# Fitting a minibinder to a bacterial dehydrogenase

A binder at this site on a bacterial dehydrogenase faced a mixed chemical problem. The surface combined greasy side chains, acidic groups and the backbone of a strand. Burying grease is generally favorable, but polar groups that lose their water need new partners.

Target sequence: MNSMYFEDFKIGQKFTTLTRTITDTDITDFVELTGISSPLFMDEEFAKKSIHKGRIAPGPLTFSLAMGLFTRLGIFEETVMAFLGMDGMRLSVPIKPGDTIRVEIEITEKKETKKQDRGVIKEKYRVINQRDETVMMYEMSHLTKRRQ

Starting binder, 68 residues: GEFDYSDEKGEIWFRYYIIVRLILYKRNKNKTKEELRSVLSFQAKQFENPKVKERILEFIERRLKKIS

A model of the two together, with the target as the first chain:
């Protein structure tokens, strides 16, 4: 685990997570717990007739698993002071049961703050399947410690 | 402050993240309920907006009480 201080990040720096397969059980458990249901998620015969030609995972499930992968990198674990927000969520390629994802992260901005013990890091996230297709994108910002 | 970010969009997606963490906890109980609370609460406290932070912490507690 390598937590990074504000000074350690470089604009254009990239990180890649480990992979995670999204399973049918992940979908059914998520739907049962959240109530976010659709025949596209739950009804095989209905989903086969759709433009997706099979059942798909809910976007919020894919995001949540991607965040777990990102957290395991540990780059902010001991240096994050605050999560400042998320924006730019876009879904493009659907995830199906059995698909495997990874997350590629790029540092896009570094901003000095008024207080000199911290700074803001902005990151772009690309969730990518086993066919190298971008399935989801979003941006996050973290208030991050500076070295003393 | 220095950035115009919306915590509301982040809050909604983070609630889904909490839900998925709870699902995975129920499948694999290699952590205690209290250990899970500590991890989720630490992550929730990272939100800068105090109203968002409070709502997420309350959400975590409500969900943990429902786990048997």
């Amino acid at each position: 685990m390598n937590s990074m201080y504000f000074e350690d990040f470089k604009i254009g720096q990239k990180f890649t997570t480990l992979t995670r397969t999204i399973t049918d059980t992940d979908i059914t458990d998520f739907v049962e717990l959240t109530g976010i249901s659709s025949p596209l998620f739950m009804d095989e015969e209905f989903a086969k007739k759709s433009i997706h030609k099979g059942r798909i995972a809910p976007g919020p499930l894919t995001f949540s698993l991607a965040m777990g992968l990102f957290t395991r990198l540990g780059i902010f674990e001991e240096t994050v002071m605050a999560f400042l927000g998320m924006d730019g969520m876009r879904l493009s390629v659907p995830i199906k049961p059995g698909d495997t994802i990874r997350v590629e992260i790029e540092i896009t901005e570094k901003k000095e703050t008024k207080k000199q013990d911290r700074g803001v890091i902005k990151e772009k996230y690309r969730v990518i399947n086993q066919r190298d297709e971008t399935v989801m994108m979003y941006e996050m910002s973290h208030l991050t410690k500076r070295r003393q | 402050g220095e950035f115009d970010y919306s915590d509301e969009k982040g809050e909604i997606w983070f609630r889904y993240y909490i839900i998925v963490r709870l699902i995975l906890y129920k499948r694999n109980k290699n952590k205690t309920k209290e250990e899970l609370r500590s991890v989720l609460s630490f992550q929730a406290k990272q939100f800068e907006n105090p109203k968002v932070k409070e709502r997420i912490l309350e959400f975590i507690e409500r969900r943990l009480k429902k786990i048997s």

All structures and changes in binding described here came from computation, not experiment.

The binder's first helix lay against the target's helices, while its second helix and the following loop met the strand around target F83. Each variant was made from the running best and compared with it. Residues belong to the binder unless marked as the target's.

## L24V

L24, in the first helix, grazed target R20 and L65. Shortening it to valine was predicted to destabilize the complex. No reliable pose emerged, perhaps because valine has less reach and suits helices less well.

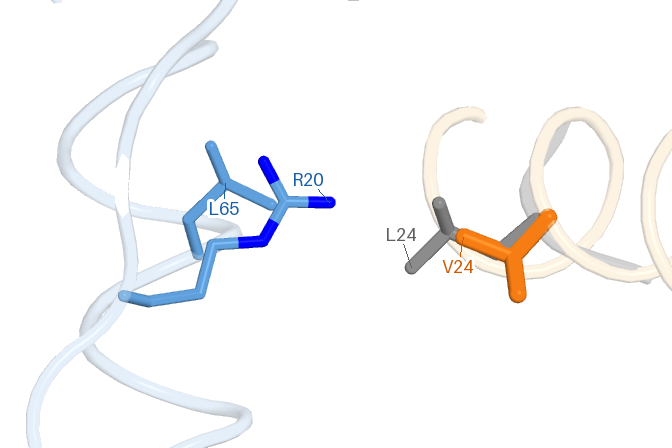
L24V overlaid on the earlier pose near target R20 and L65, with the old side chain gray, the new one orange and target residues blue. The close-ups each come from a single predicted structure, whose polar contacts are dashed; the text follows the consensus of the predictions, so the two can differ.

## F42N

F42, in the second helix, brushed target E77. With asparagine there, predicted binding was essentially unchanged. N42 made no lasting contact, suggesting that the ring had contributed little. The starting design remained the running best.

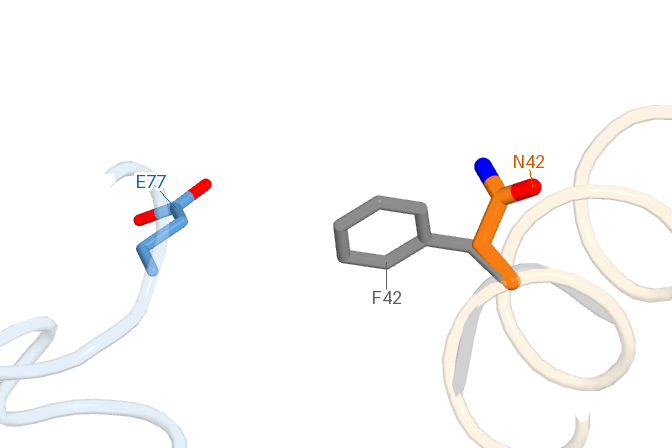
F42N beside target E77.

## I19Q

I19, in the first helix, rested against target L33 and T34. Glutamine in its place reduced predicted binding. The pose became uncertain, plausibly because a polar amide was a poor partner for the target's leucine.

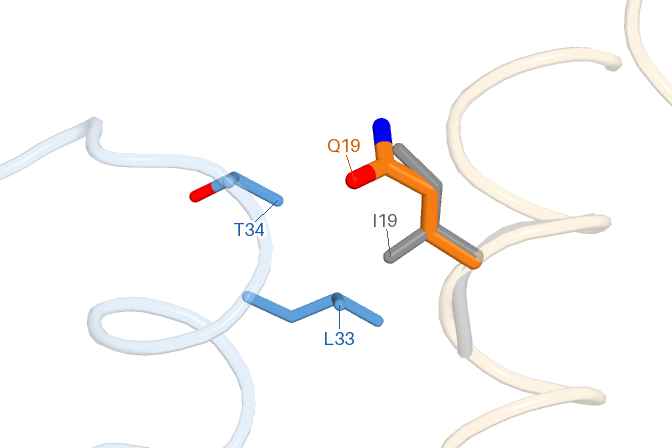
I19Q overlaid on the earlier pose, with target L33 and T34.

## S6N and V39S

Loop residue S6 lightly touched target G85 and M86, while V39 in the second helix had no steady partner on the target. Together, S6N and V39S were predicted to stabilize the complex, and this variant became the running best.

The new residues' contacts resembled the old ones. Elsewhere, E48 gained a backbone hydrogen bond with target F83, and Q46 lost its packing against target A82. A subtle repositioning may have helped, but neither mutation could be credited alone.

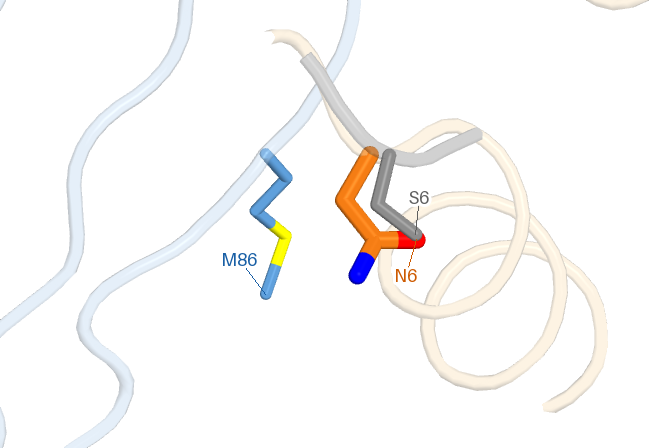
S6N beside target M86.

## F3Y

F3, in the opening loop, made only glancing contact with target V120. Adding a hydroxyl to make tyrosine sharply reduced predicted binding. The variant had no dependable pose, and the old contact did not explain so large a loss.

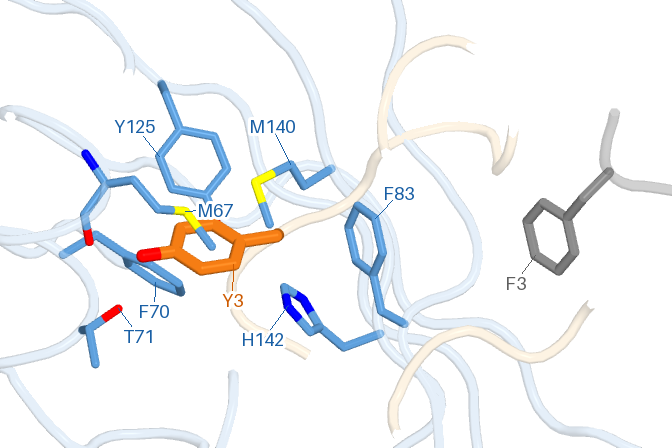
F3Y overlaid on the earlier pose, with target residues including M67, F70 and M140.

## Q43G and R63Q

Q43 in the second helix skimmed target T71, and R63 in the third skimmed target L33. Changing them to glycine and glutamine, respectively, was predicted to destabilize the complex. Both contacts vanished, as did the backbone bond between E48 and target F83. Glycine may have loosened its helix, though its effect was not isolated.

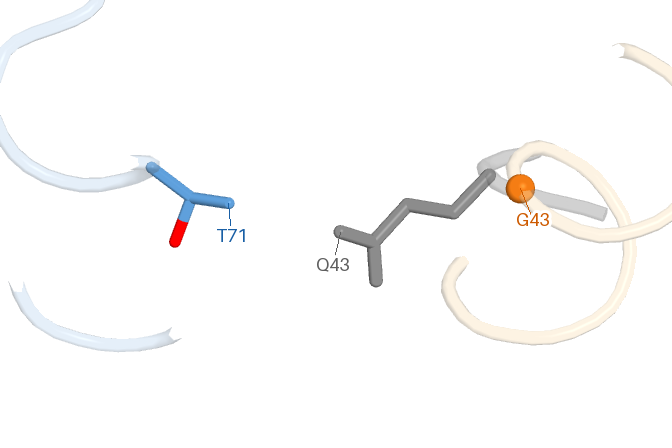
Q43G beside target T71.

## Q46N and R63K

Q46, in the second helix, packed against target V80 and shared a backbone hydrogen bond with target F83; R63 grazed target L33. Predicted binding fell with Q46N and R63K together. N46 preserved both interactions, but K63 lost its contact and E48 lost its bond to target F83. Either conservative mutation could have disturbed the fit.

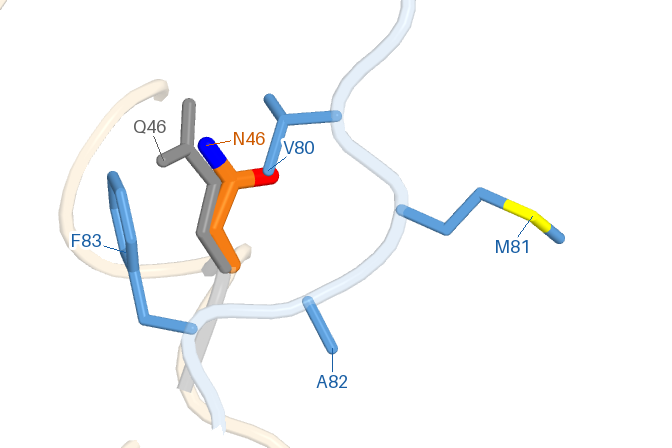
Q46N with target V80, M81, A82 and F83.

## E2R and F3Y

In the opening loop, E2 had no steady target contact and F3 just reached target V120. Combining E2R with F3Y was predicted to destabilize the complex severely. No reliable pose remained. F3Y had done similar damage alone, so the charge reversal was not needed to explain the result.

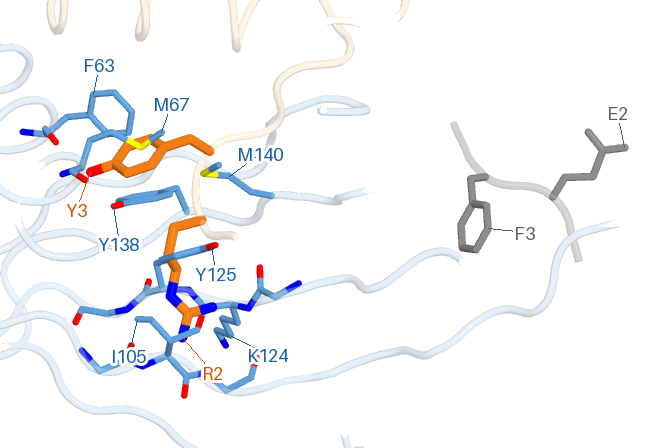
E2R and F3Y overlaid on the earlier pose, with target residues including E104, E106, Y125 and M140.

## Y17D and R27A

In the first helix, Y17 packed against target S64 and M67, its backbone hydrogen bonding to that serine. R27 formed salt bridges with target D26 and D29, close to the like charge of target R20. Y17D with R27A greatly reduced predicted binding. The binder could not be placed with confidence, probably reflecting lost aromatic packing, lost charge pairing or both.

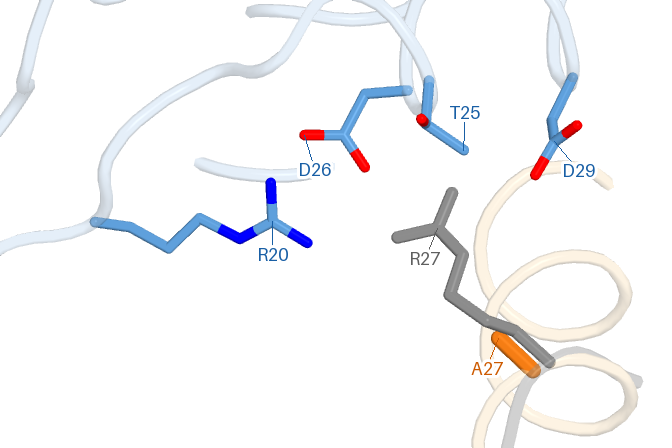
R27A overlaid on the earlier pose, with target R20, T25, D26 and D29.

## F14M

F14, in the first helix, lightly touched target F63. Methionine here was predicted to destabilize the complex. M14 grazed target M67 instead, F3 gained packing against target T113, and E48 lost its bond to target F83. The rigid ring may have supported the fit better than a flexible chain.

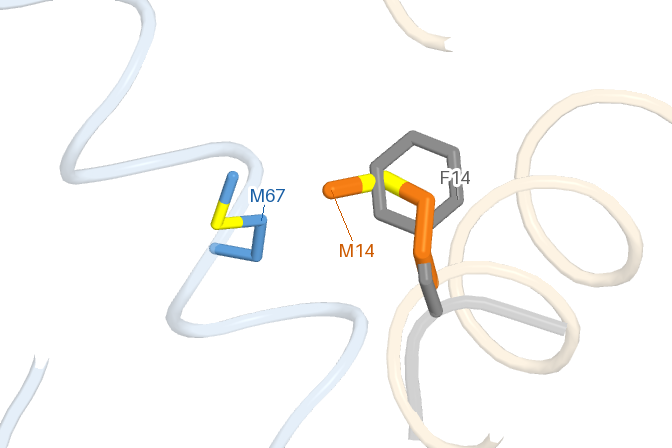
F14M beside target M67.

## Y17F

This mutation removed only the hydroxyl from Y17, which lay against target S64 and M67. Predicted binding dropped steeply, and no trustworthy pose was found. The hydroxyl therefore appeared important, although the contacts did not show why: the hydrogen bond to target S64 had used the binder's backbone.

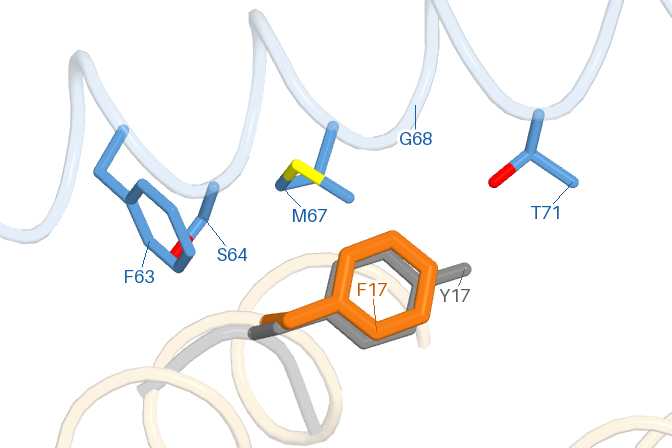
Y17F with target F63, S64, M67, G68 and T71.

## Y17H and V20F

V20 nestled against target F30, S64 and L65, one helical turn from where Y17 met target S64 and M67. Y17H and V20F together were predicted to destabilize the complex greatly. The pose was again uncertain. Phenylalanine may have crowded the site, but losing tyrosine could have been enough.

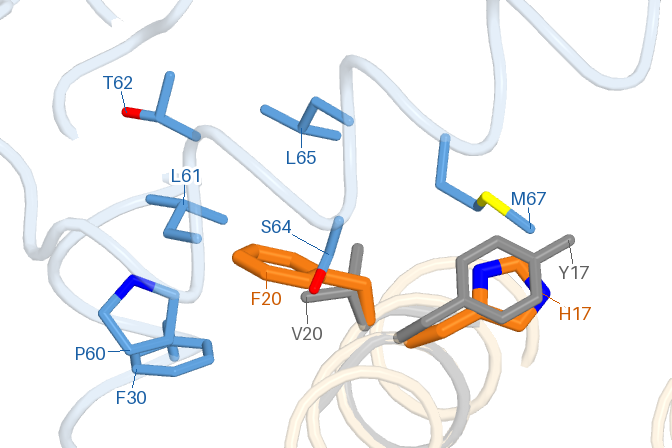
Y17H and V20F overlaid on the earlier pose, with target residues including F30, S64, L65 and M67.

## F42K

F42, the second-helix residue brushing target E77, was next changed to lysine. Predicted binding improved, and the mutation joined the running best. K42 formed a salt bridge with target E78. Since neutral asparagine had made little difference, the gain likely came from adding a positive charge beside the acidic loop.

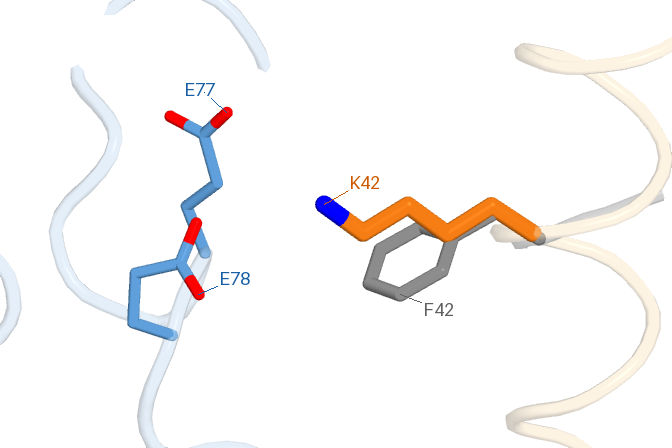
F42K with target E77 and E78.

## W13F

W13, in the first helix, lay across target P60, F63, M86 and M89. The smaller phenylalanine reduced predicted binding. F13 kept the other partners but lost target P60, and E48 lost its bond to target F83, although Y16 gained packing against target T34. Tryptophan's larger ring system probably spanned this hydrophobic patch better.

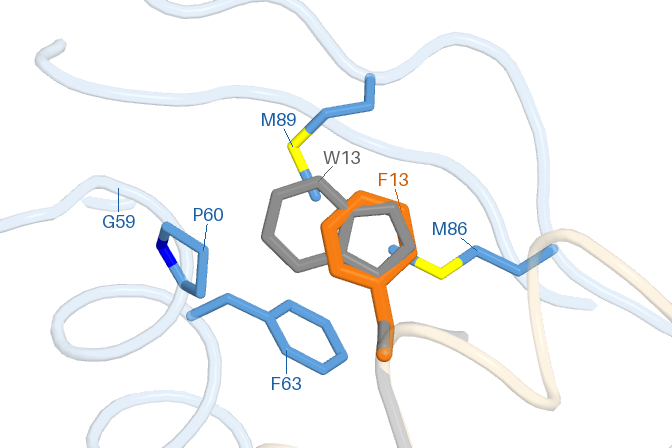
W13F with target G59, P60, F63, M86 and M89.

## E48A

Loop residue E48 leaned on target A82 and L84 and made its backbone bond with target F83. Trimming it to alanine was predicted to stabilize the complex, and the mutation was carried forward.

A48 kept the hydrogen bond without the packing, and Y5 lost contact with target S141. The contacts offered no clear explanation, though removing a charge from beside nonpolar residues may have helped.

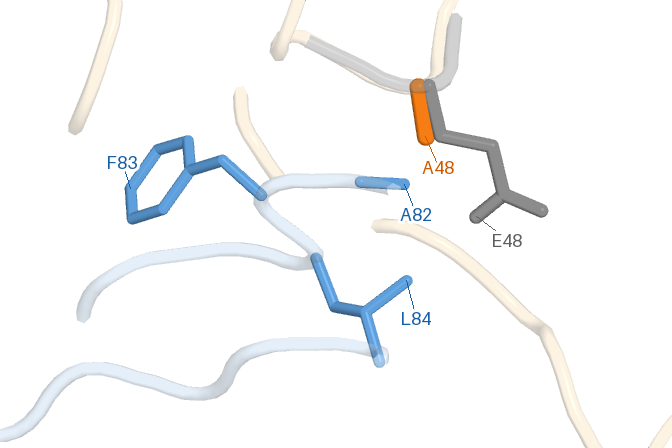
E48A with target A82, F83 and L84.

## N6S and D7Q

N6 in the opening loop grazed target L84, G85 and M86, while D7 in the first helix grazed target F83, L84 and G85. Restoring serine at position 6 and placing glutamine at 7 improved predicted binding, giving a new running best.

S6 formed a backbone-to-backbone hydrogen bond with target M86, and Q7 bonded to the backbone of target F83 and L84. Y5 also gained packing against target G85, M86 and D87. The pair seemed to seat this segment more closely on the strand, though their contributions could not be separated.

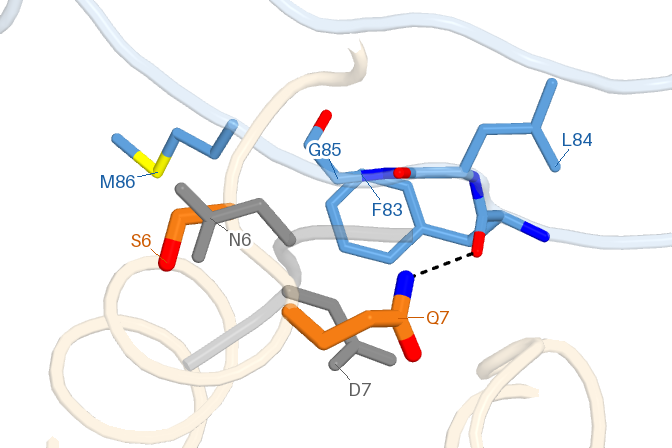
N6S and D7Q with target F83, L84, G85 and M86.

## G10R

G10, in the first helix, scarcely touched target F83 and M86. Introducing arginine was predicted to destabilize the complex.

Yet R10 packed against target F83, G85, M86, M140 and H142, and hydrogen bonded to target H142 and the backbone of target S141. Other residues gained packing too, while Q43 lost a hydrogen bond to target T71. The cost of burying a large, charged side chain may have outweighed the added contacts.

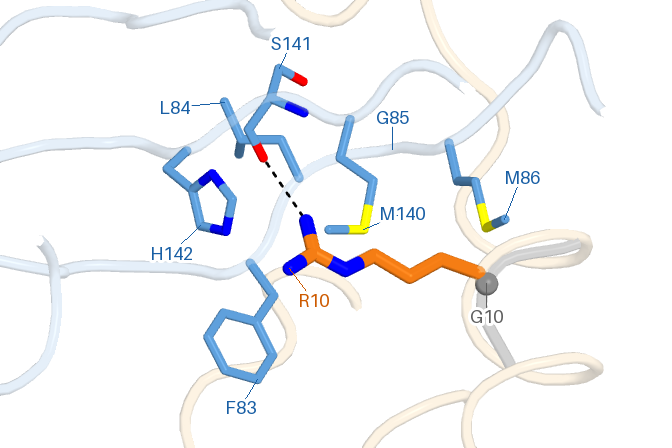
G10R with target residues including F83, M86, M140, S141 and H142.

## A48Q

A48 held target F83 through a backbone hydrogen bond. Glutamine at this loop position left predicted binding about the same, so alanine stayed. Q48 kept the bond and packed against target L84, while K9 gained contact with target D87. The similar showing of these neutral residues fit the idea that glutamate's charge had been the drawback.

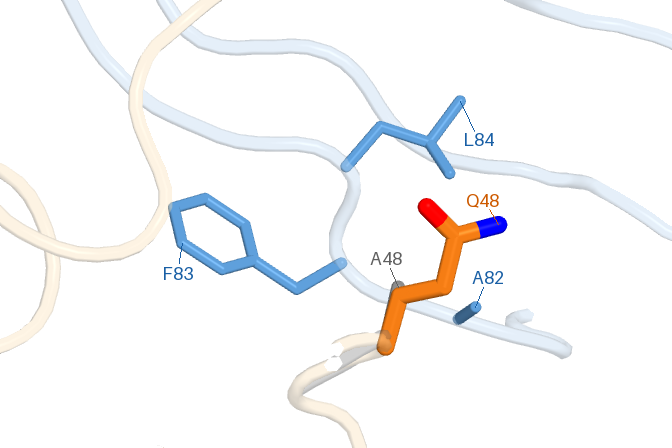
A48Q with target A82, F83 and L84.

## Y16Q

Y16, in the first helix, packed against target F30, I36 and P60, and its backbone hydrogen bonded to target S64. Predicted binding was greatly reduced by a mutation to glutamine. No convincing pose survived, probably because a flexible amide could not replace the ring on this nonpolar surface.

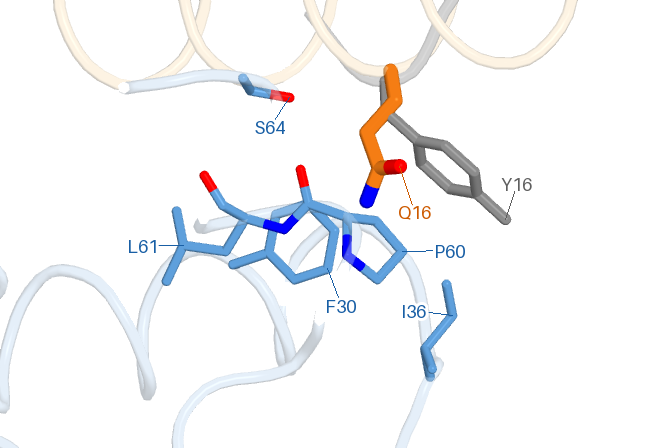
Y16Q overlaid on the earlier pose, with target F30, I36, P60, L61 and S64.

## What this target wants from a binder

The overall best design came from the N6S and D7Q step. It carried D7Q, V39S, F42K and E48A, with position 6 back at its original serine. Its interface was modelled with confidence, and predicted binding was greatly improved over the start.

Final sequence: GEFDYSQEKGEIWFRYYIIVRLILYKRNKNKTKEELRSSLSKQAKQFANPKVKERILEFIERRLKKIS

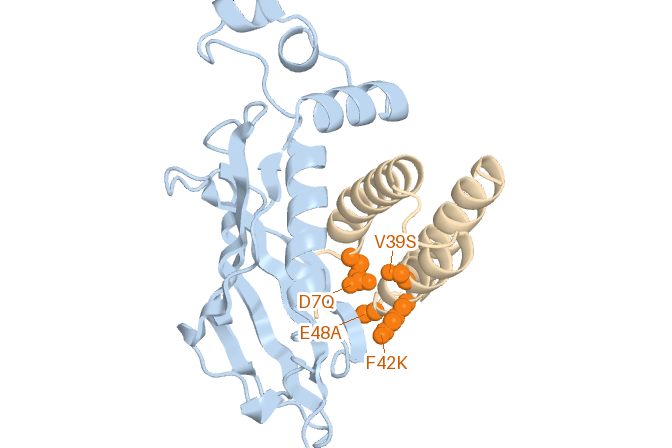
The final complex, with the target pale blue, the binder pale orange and side chains that differ from the start as orange spheres.

The predictions favored a first helix with a large aromatic and hydrophobic face: tryptophan at 13, tyrosines at 16 and 17, phenylalanine at 14 and isoleucine at 19. With V20 and I23, these covered the target surface around F30, L33, P60, F63 and M67.

Around that core, they favored lysine at 42 beside the target's acidic loop, where it paired with target E77 in the final model. R27 likewise paired with target D26 and D29, although it was never tested alone. Along the target strand from F83 to M86, the favored design made hydrogen bonds to the backbone through S6, Q7, Q46 and a neutral residue at 48, with Y5 packed alongside.

The predictions argued against shrinking W13, putting glutamine at 16 or 19, shortening L24 or replacing G10 with arginine. Even a single hydroxyl mattered, since adding one to F3 or removing one from Y17 sharply reduced predicted binding.